# Shaping a minibinder for a Lactococcus helix-turn-helix regulator

The target was a helix-turn-helix transcriptional regulator from *Lactococcus*, possibly a single domain of it. Its binding site was a mostly helical surface mixing hydrophobic side chains with glutamates and lysines.

Target sequence: MESFSERLIYLRNSHNLTPKEVREAMELSPATYSRYEKGLRVPNNEMILNFAMFYEVSPMYMLGFSHLQNGEDFLLDVLEEIESEDTPEGLKAKYALKEYRKKFAE

The 69-residue binder met this site mainly through its first and third helices.

Starting binder: DKDFRRLVRQIIRRLLGQYGFYKESDVDGFFEYYADEIDAIENDPSLTLFEKLLEMVKLGRKYIRILNQ

This is the structural model for those sequences.
């Protein structure tokens, strides 16, 4: 799995942003932001969550626990929790999970 | 469909909660702000149920960014 600094650079480039645009949006000094991108410093979890919020990606992706930027793993986890409930929305969650798993069981 | 909307509400509640937005009014705001988009996604025949729910998660992250600005 790529490092935090590699994910940070990837997201900035894919959004066509300059380092200046990102550091100003995040209210970071040039020195601090540069250290993040160079892998010389890893931000705390609060700052990592702020980056995830800014880029509109899954916190799990930003933390390095998933390669899924859109948070399919978050949705799967929540649906599994909801499907265990004896409710109409639990039935719908169960259907969504079966539908998803069927596509990937082939 | 009321069961779809209830499911989306539970998903969005959990999503917003990860960012510290715990109030039901935050969830209400999501549905109000994205009413047209939610309707379009719900009624899109090209999307599976899972795909519709993932589009809702994407909208939720956009809303979180708006709330945080």
């Amino acid at each position: 799995m790529e490092s935090f600094s590699e994910r940070l650079i990837y997201l900035r480039n894919s959004h066509n942003l300059t380092p200046k645009e990102v550091r100003e949006a995040m209210e970071l000094s040039p020195a601090t932001y540069s250290r993040y991108e160079k892998g010389l410093r890893v931000p705390n979890n609060e700052m990592i969550l702020n980056f995830a919020m800014f880029y509109e990606v899954s916190p799990m992706y930003m933390l390095g626990f998933s390669h899924l930027q859109n948070g399919e793993d978050f949705l799967l986890d929540v649906l599994e929790e909801i499907e265990s409930e004896d409710t109409p929305e639990g039935l719908k969650a169960k259907y969504a999970l079966k539908e998803y798993r069927k596509k990937f069981a082939e | 469909d009321k069961d779809f909307r209830r499911l989306v509400r539970q998903i969005i509640r959990r999503l917003l909660g990860q960012y510290g937005f715990y109030k039901e009014s935050d969830v209400d705001g999501f549905f109000e702000y994205y009413a047209d988009e939610i309707d379009a996604i719900e009624n899109d025949p090209s999307l599976t149920l899972f795909e519709k729910l993932l589009e809702m998660v994407k909208l939720g992250r956009k809303y979180i960014r708006i709330l945080n600005q």

All structures were computed, and changes in binding were judged by prediction rather than measured in the lab. At each step, a script made replacements in the parent sequence, the best design up to that point.

## Step 1: Arg6 and Phe50

Arg6→Leu with Phe50→Val lowered predicted affinity. Position 6 still touched target Glu89. Phe50 had rested against the target's Leu75, Leu76, Leu79 and Tyr100; valine met Ala96, Glu99 and Tyr100 but missed the leucines, a plausible cost of shrinking the side chain.

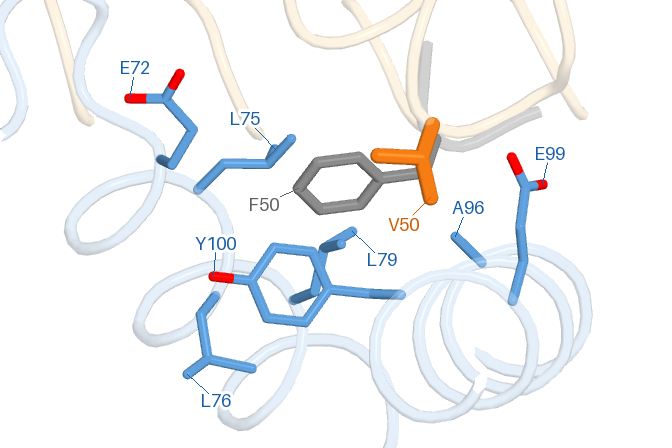
Phe50→Val near target Leu75, Leu79 and Tyr100, with the old side chain gray, the new one orange and target residues blue. In every panel, a dashed line is a polar contact in that particular model; some don't hold up in repeat predictions, and the text doesn't count them.

## Step 2: Asp1 and Ile11

With Asp1→Tyr and Ile11→Phe, predicted affinity was much lower. Asp1 had formed a salt bridge with target Lys92, and Ile11 had touched target Leu75. The variant could not be placed reliably, so crowding by the new rings is only a guess.

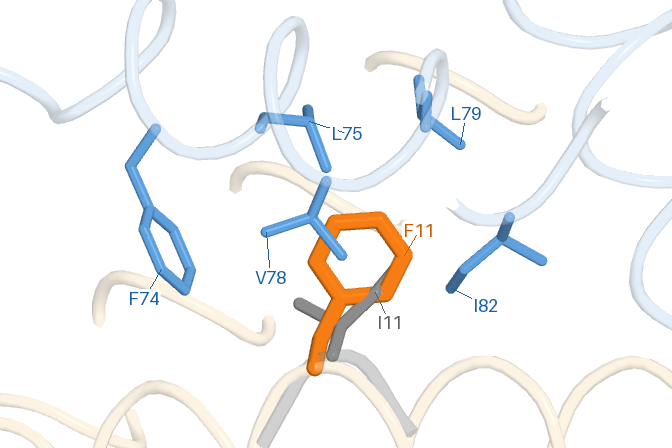
Ile11→Phe with target Phe74, Leu75 and Val78.

## Step 3: Asp1 and Ile11

Asp1→Thr and Ile11→Leu gave lower predicted affinity. Leucine kept target Leu75 and added Phe74 and Val78, but neutral threonine gave up the salt bridge to target Lys92. That loss may have outweighed the broader packing.

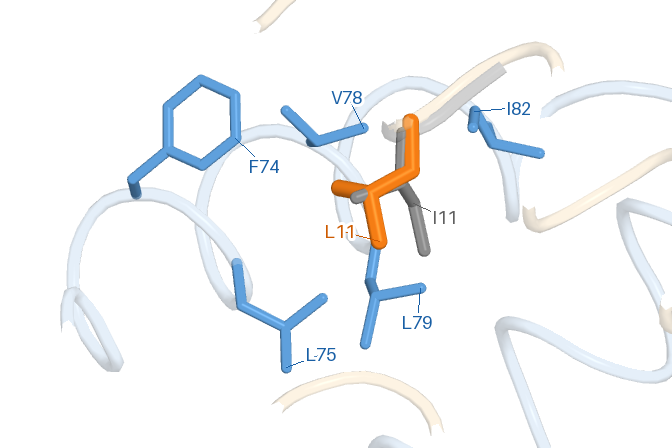
Ile11→Leu beside target Phe74, Leu75 and Val78.

## Step 4: Thr48 and Val57

Thr48→Ser and Val57→Glu gave higher predicted affinity. In the loop before helix 3, serine added a hydrogen bond to target Glu99. The longer Glu57 stayed against target Phe74 and also reached Gly71. Either might explain the gain, which came despite lost contacts with target Asn70. This became the parent sequence.

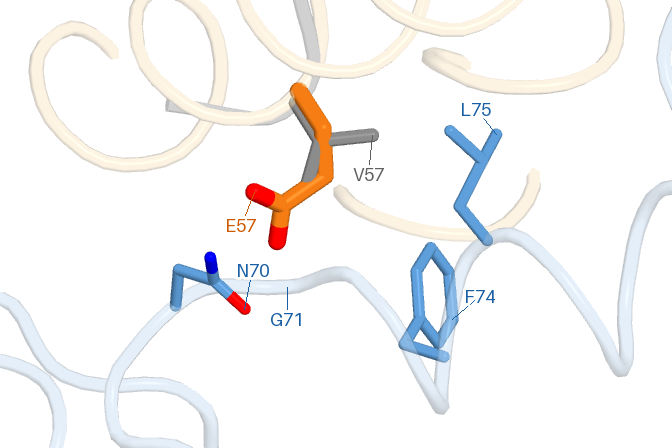
Val57→Glu beside target Gly71 and Phe74.

## Step 5: Arg61 and Ile64

Predicted affinity was lower after Arg61→Tyr and Ile64→Val, both in helix 3. Valine still met target Met53. Tyrosine lay against target Ser58 and Pro59, abandoning arginine's hydrogen bond to the target's Glu56 backbone, perhaps a poor exchange.

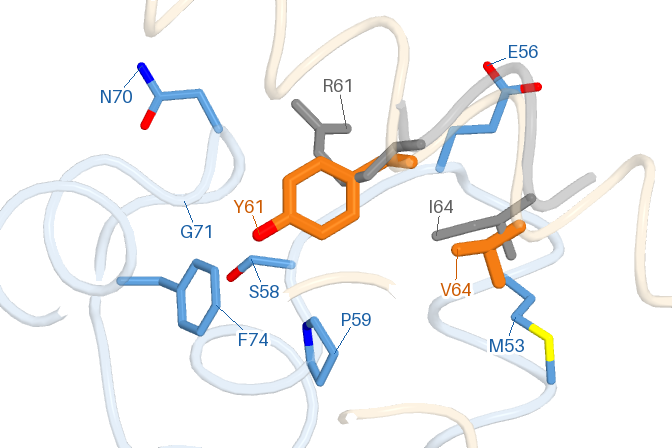
Arg61→Tyr and Ile64→Val with target Met53, Glu56, Ser58 and Pro59.

## Step 6: Leu53 and Ile64

Pairing Leu53→Met with Ile64→Phe lowered predicted affinity sharply. Leucine had spanned target Leu75 and Leu79, whereas flexible methionine touched only Leu75. Phe64 kept contact with target Met53, but the binder's Tyr19 lost it, suggesting that the larger ring disturbed nearby packing.

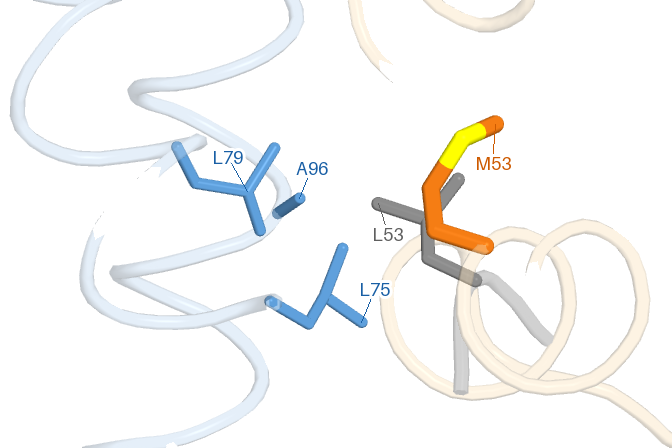
Leu53→Met near target Leu75, Leu79 and Ala96.

## Step 7: Gln18, Ser48 and Arg65

Gln18→Leu, Ser48→Glu and Arg65→Glu left predicted affinity far lower. Leu18, like glutamine, touched target Phe74. Glu48 gained a salt bridge to target Lys103 but placed negative charge beside Glu99, while Glu65 lost the bridge to target Glu56. Repulsion from these acidic neighbours probably contributed.

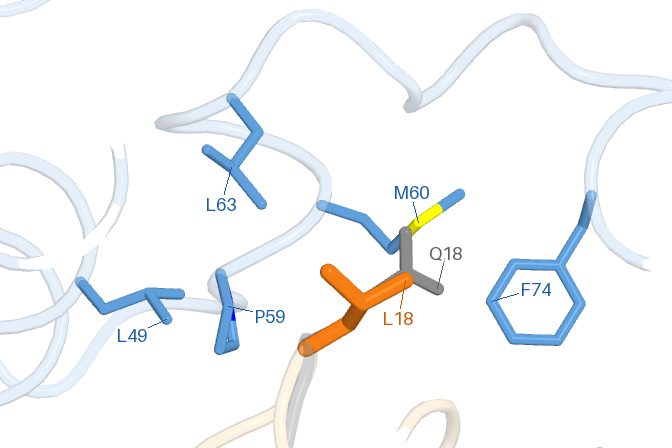
Gln18→Leu near target Leu49, Pro59 and Phe74, with the old binder laid onto the new pose.

## Step 8: Asp3, Arg6 and Leu54

Much lower predicted affinity followed Asp3→Asn, Arg6→Gln and Leu54→Met. Both helix 1 positions kept their partners. Met54 touched target Asn70 instead of Gly71, and the binder's Arg61 let go of target Glu56 and Val57. These shifts only partly explain so large a drop.

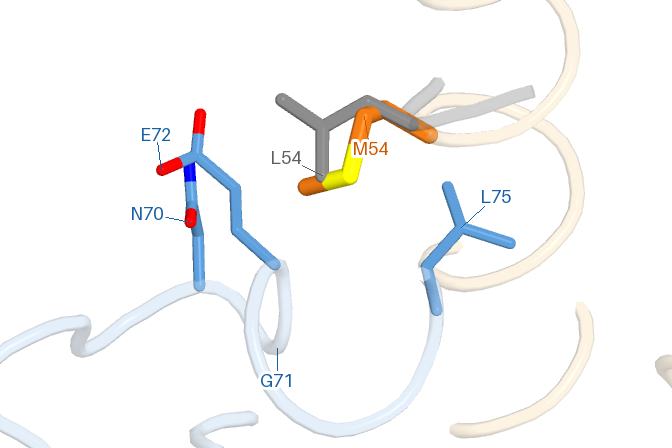
Leu54→Met among target Asn70, Gly71, Glu72 and Leu75.

## Step 9: Asp3, Glu51 and Arg61

Together, Asp3→Ala, Glu51→Asp and Arg61→Lys lowered predicted affinity greatly. Alanine added contact with target Pro88, but Asp51 lost the salt bridge to target Lys103, and Lys61 lacked the hydrogen bond to the target's Glu56 backbone. Keeping the charge apparently did not preserve the geometry.

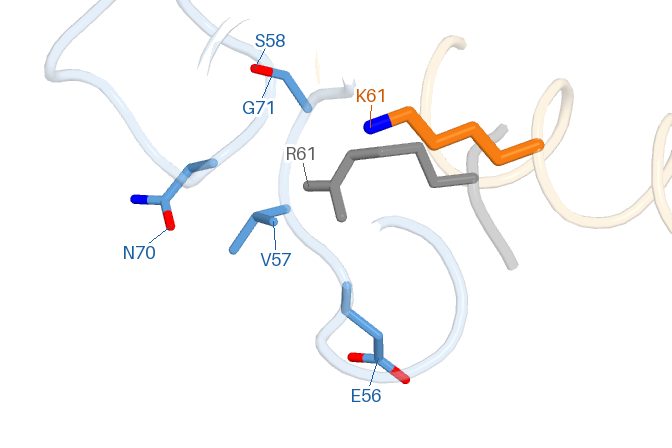
Arg61→Lys beside target Glu56, Val57 and Ser58.

## Step 10: Asp1, Phe4 and Leu49

Predicted affinity came out far lower with Asp1→Thr, Phe4→Tyr and Leu49→Val. The salt bridge to target Lys92 vanished, and position 4 remained peripheral. The binder's Leu49 had nestled among target Lys92, Tyr95 and Ala96, its backbone hydrogen-bonded to Glu99. Shorter valine kept only Tyr95, probably loosening this end of helix 3.

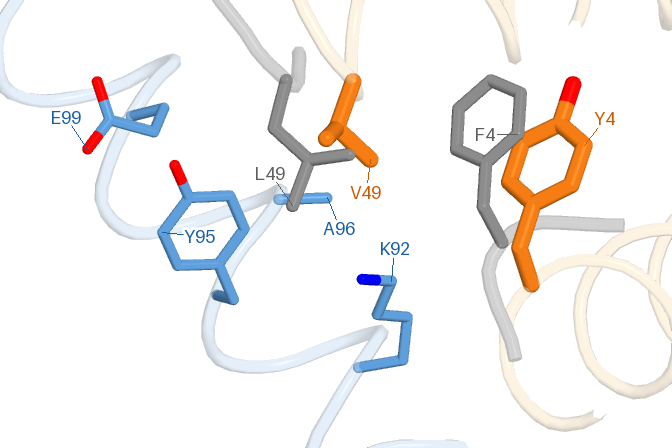
Leu49→Val and Phe4→Tyr with target Lys92, Tyr95, Ala96 and Glu99.

## Step 11: Asp1, Leu7 and Leu49

The replacements Asp1→Arg, Leu7→Ile and Leu49→Val produced much lower predicted affinity. Ile7 retained leucine's contacts, but positive Arg1 could not pair with target Lys92. Val49 kept its backbone hydrogen bond this time yet again missed target Lys92 and Ala96, hinting that side-chain reach mattered.

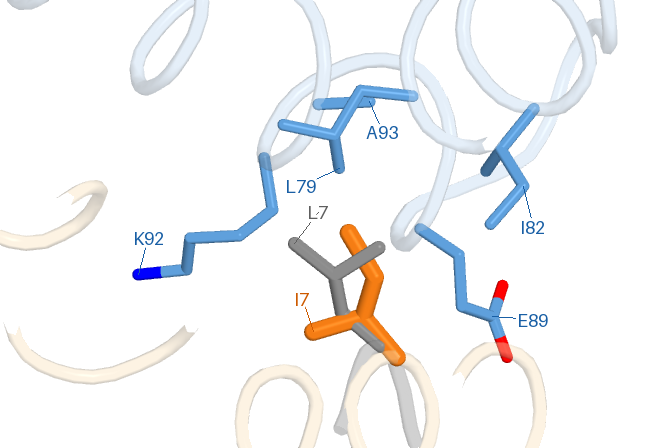
Leu7→Ile among target Leu79, Ile82, Lys92 and Ala93.

## Step 12: Leu7, Gln10 and Gln18

With Leu7→Val, Gln10→Asn and Gln18→Ile, all in helix 1, predicted affinity was higher. Val7 traded target Leu79, Ile82 and Ala93 for Glu89, while Asn10 settled against target Ile82. Gln18 had touched only target Phe74; isoleucine also reached the target's Leu49 and Pro59, and the binder's Leu15 joined it on Pro59.

Covering this hydrophobic patch plausibly helped, though no replacement was tested alone. Shape may matter too, since leucine at position 18 had not extended the contact in step 7. This variant became the parent sequence.

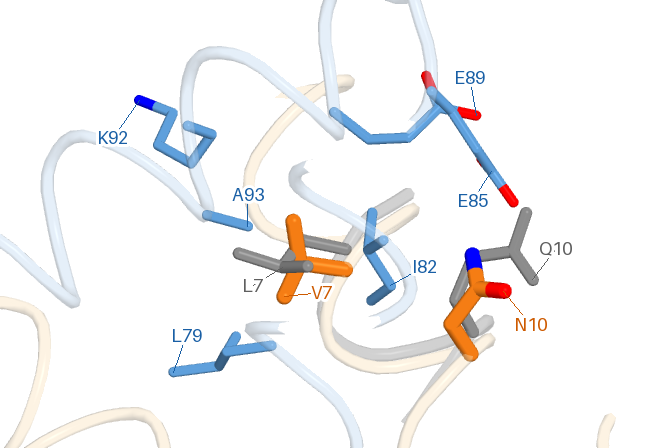
Leu7→Val and Gln10→Asn near target Ile82, Glu89 and Lys92.

## Step 13: Phe4, Val7 and Ile18

Phe4→Leu, Val7→Ile and Ile18→Gln made predicted affinity far lower. Contacts at positions 4 and 7 were unchanged, but polar glutamine withdrew from target Leu49 and Pro59. The binder's Leu15 and Tyr19 also left Pro59, and its Ser48 lost the hydrogen bond to target Glu99. Uncovering the patch was a likely contributor.

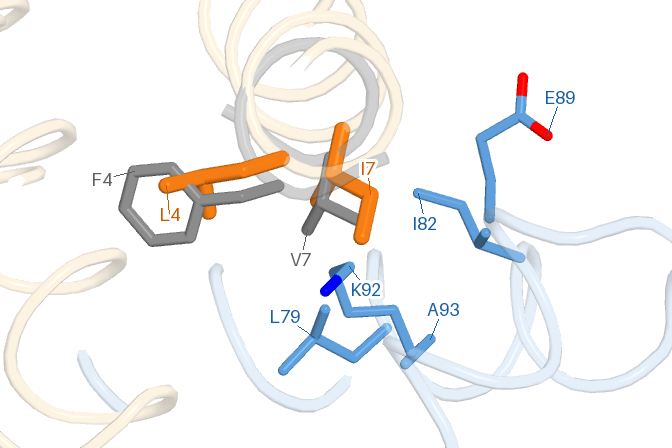
Val7→Ile and Phe4→Leu near target Glu89 and Lys92.

## Step 14: Val7, Leu49 and Leu54

After Val7→Ala, Leu49→Ile and Leu54→His, predicted affinity was much lower. No trustworthy binding arrangement emerged. Histidine may have been too polar where leucine had met target Leu75, though the other replacements also altered side chains that had touched target Lys92.

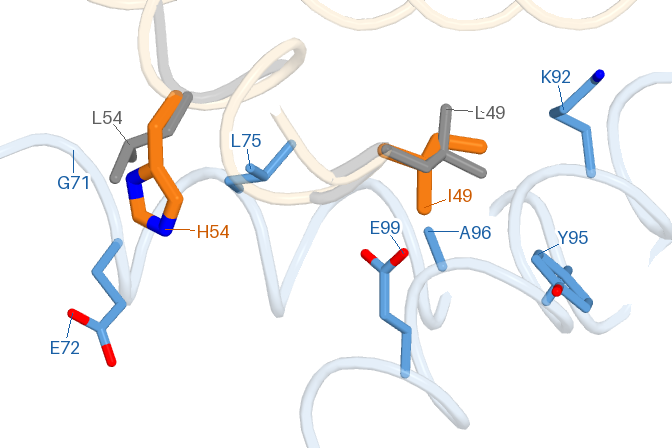
Leu54→His and Leu49→Ile near target Leu75 and Tyr95, with the variant laid onto the earlier design's pose.

## Step 15: Leu15, Tyr19 and Glu57

Combining Leu15→Val, Tyr19→Arg and Glu57→Gln lowered predicted affinity steeply and left the binder's placement uncertain. Leu15 and Glu57 had touched target Phe74, while Tyr19 had covered target Leu49, Met53 and Pro59. A charged arginine would probably suit that oily surface poorly.

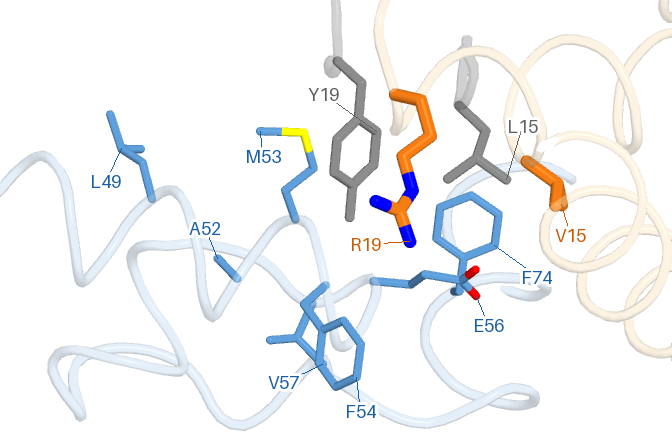
Tyr19→Arg and Leu15→Val with target Leu49, Met53 and Phe74.

## Step 16: Glu51, Arg61 and Lys62

Predicted affinity was far lower for Glu51→Asp, Arg61→Asn and Lys62→Arg. Here Asp51 did bridge to target Lys103, so aspartate was not simply too short. Arg62 made no lasting contact where lysine had made little. The likelier problem was Asn61, which missed arginine's partners, target Glu56 and Val57.

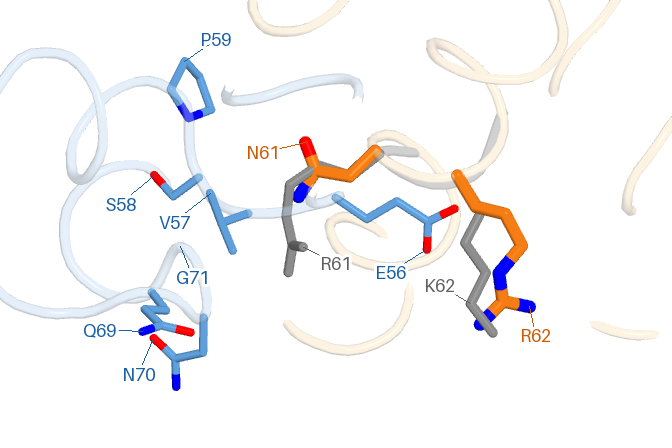
Arg61→Asn and Lys62→Arg near target Glu56, Val57, Ser58 and Pro59.

## Step 17: Ile11, Arg14 and Leu53

Ile11→Leu, Arg14→Asn and Leu53→His yielded much lower predicted affinity, with no dependable model of the complex. Asparagine could not reproduce Arg14's salt bridge to target Glu81, and histidine brought polarity to a position that had faced target Leu75 and Leu79. Either could have hurt.

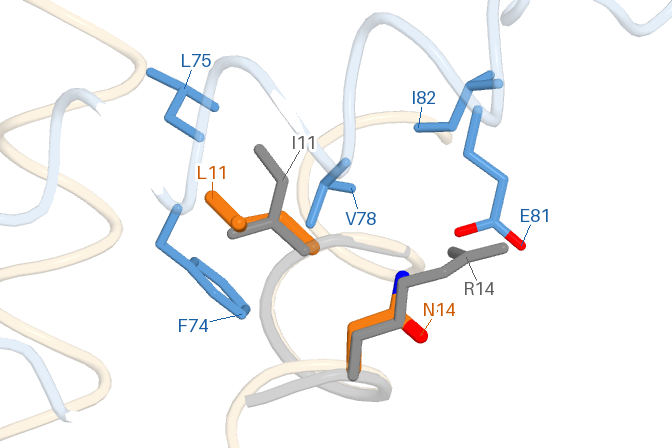
Arg14→Asn and Ile11→Leu near target Leu75, Val78 and Glu81, with the variant laid onto the earlier design's pose.

## Step 18: Asn10, Ile18 and Ser48

Restoring starting residues through Asn10→Gln, Ile18→Gln and Ser48→Thr lowered predicted affinity greatly. Gln10 still met target Ile82. However, Gln18 again lost target Leu49 and Pro59, and Thr48 only grazed target Glu99, without a hydrogen bond. Both losses echoed step 13, so their effects could not be separated.

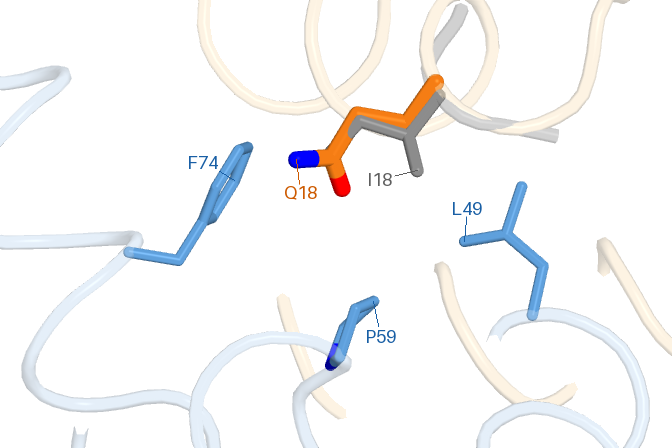
Ile18→Gln beside target Leu49, Pro59 and Phe74.

## The final design

The best design came from step 12. It carried Leu7→Val, Gln10→Asn, Gln18→Ile, Thr48→Ser and Val57→Glu, with a confidently modelled interface and far higher predicted affinity than the start.

Final sequence: DKDFRRVVRNIIRRLLGIYGFYKESDVDGFFEYYADEIDAIENDPSLSLFEKLLEMEKLGRKYIRILNQ

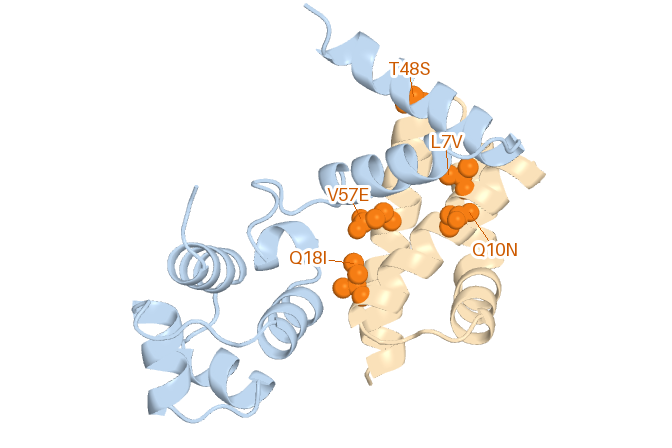
The whole final complex, with the target pale blue, the binder pale orange and side chains that differ from the start as orange spheres.

## What this target wants from a binder

Because replacements always came in groups, these preferences are inferences. On binder helix 1, the predictions favored Leu15, Ile18 and Tyr19 covering the target's hydrophobic patch of Leu49, Met53, Pro59 and Phe74. On helix 3, they favored Phe50 and leucines at 49, 53 and 54, together spanning target Leu75, Leu79, Tyr95 and Tyr100.

Around this core, they favored precise polar partners: a small hydroxyl at binder position 48 for target Glu99, aspartate at 1 for target Lys92, and arginines at 14 for target Glu81 and at 61 and 65 for target Glu56.

The predictions argued against shrinking binder positions 49 and 50, adding polar side chains at 18, 53 or 54, putting charge at 19, placing acids beside target Glu56 or Glu99, and replacing binder Arg61, even with lysine.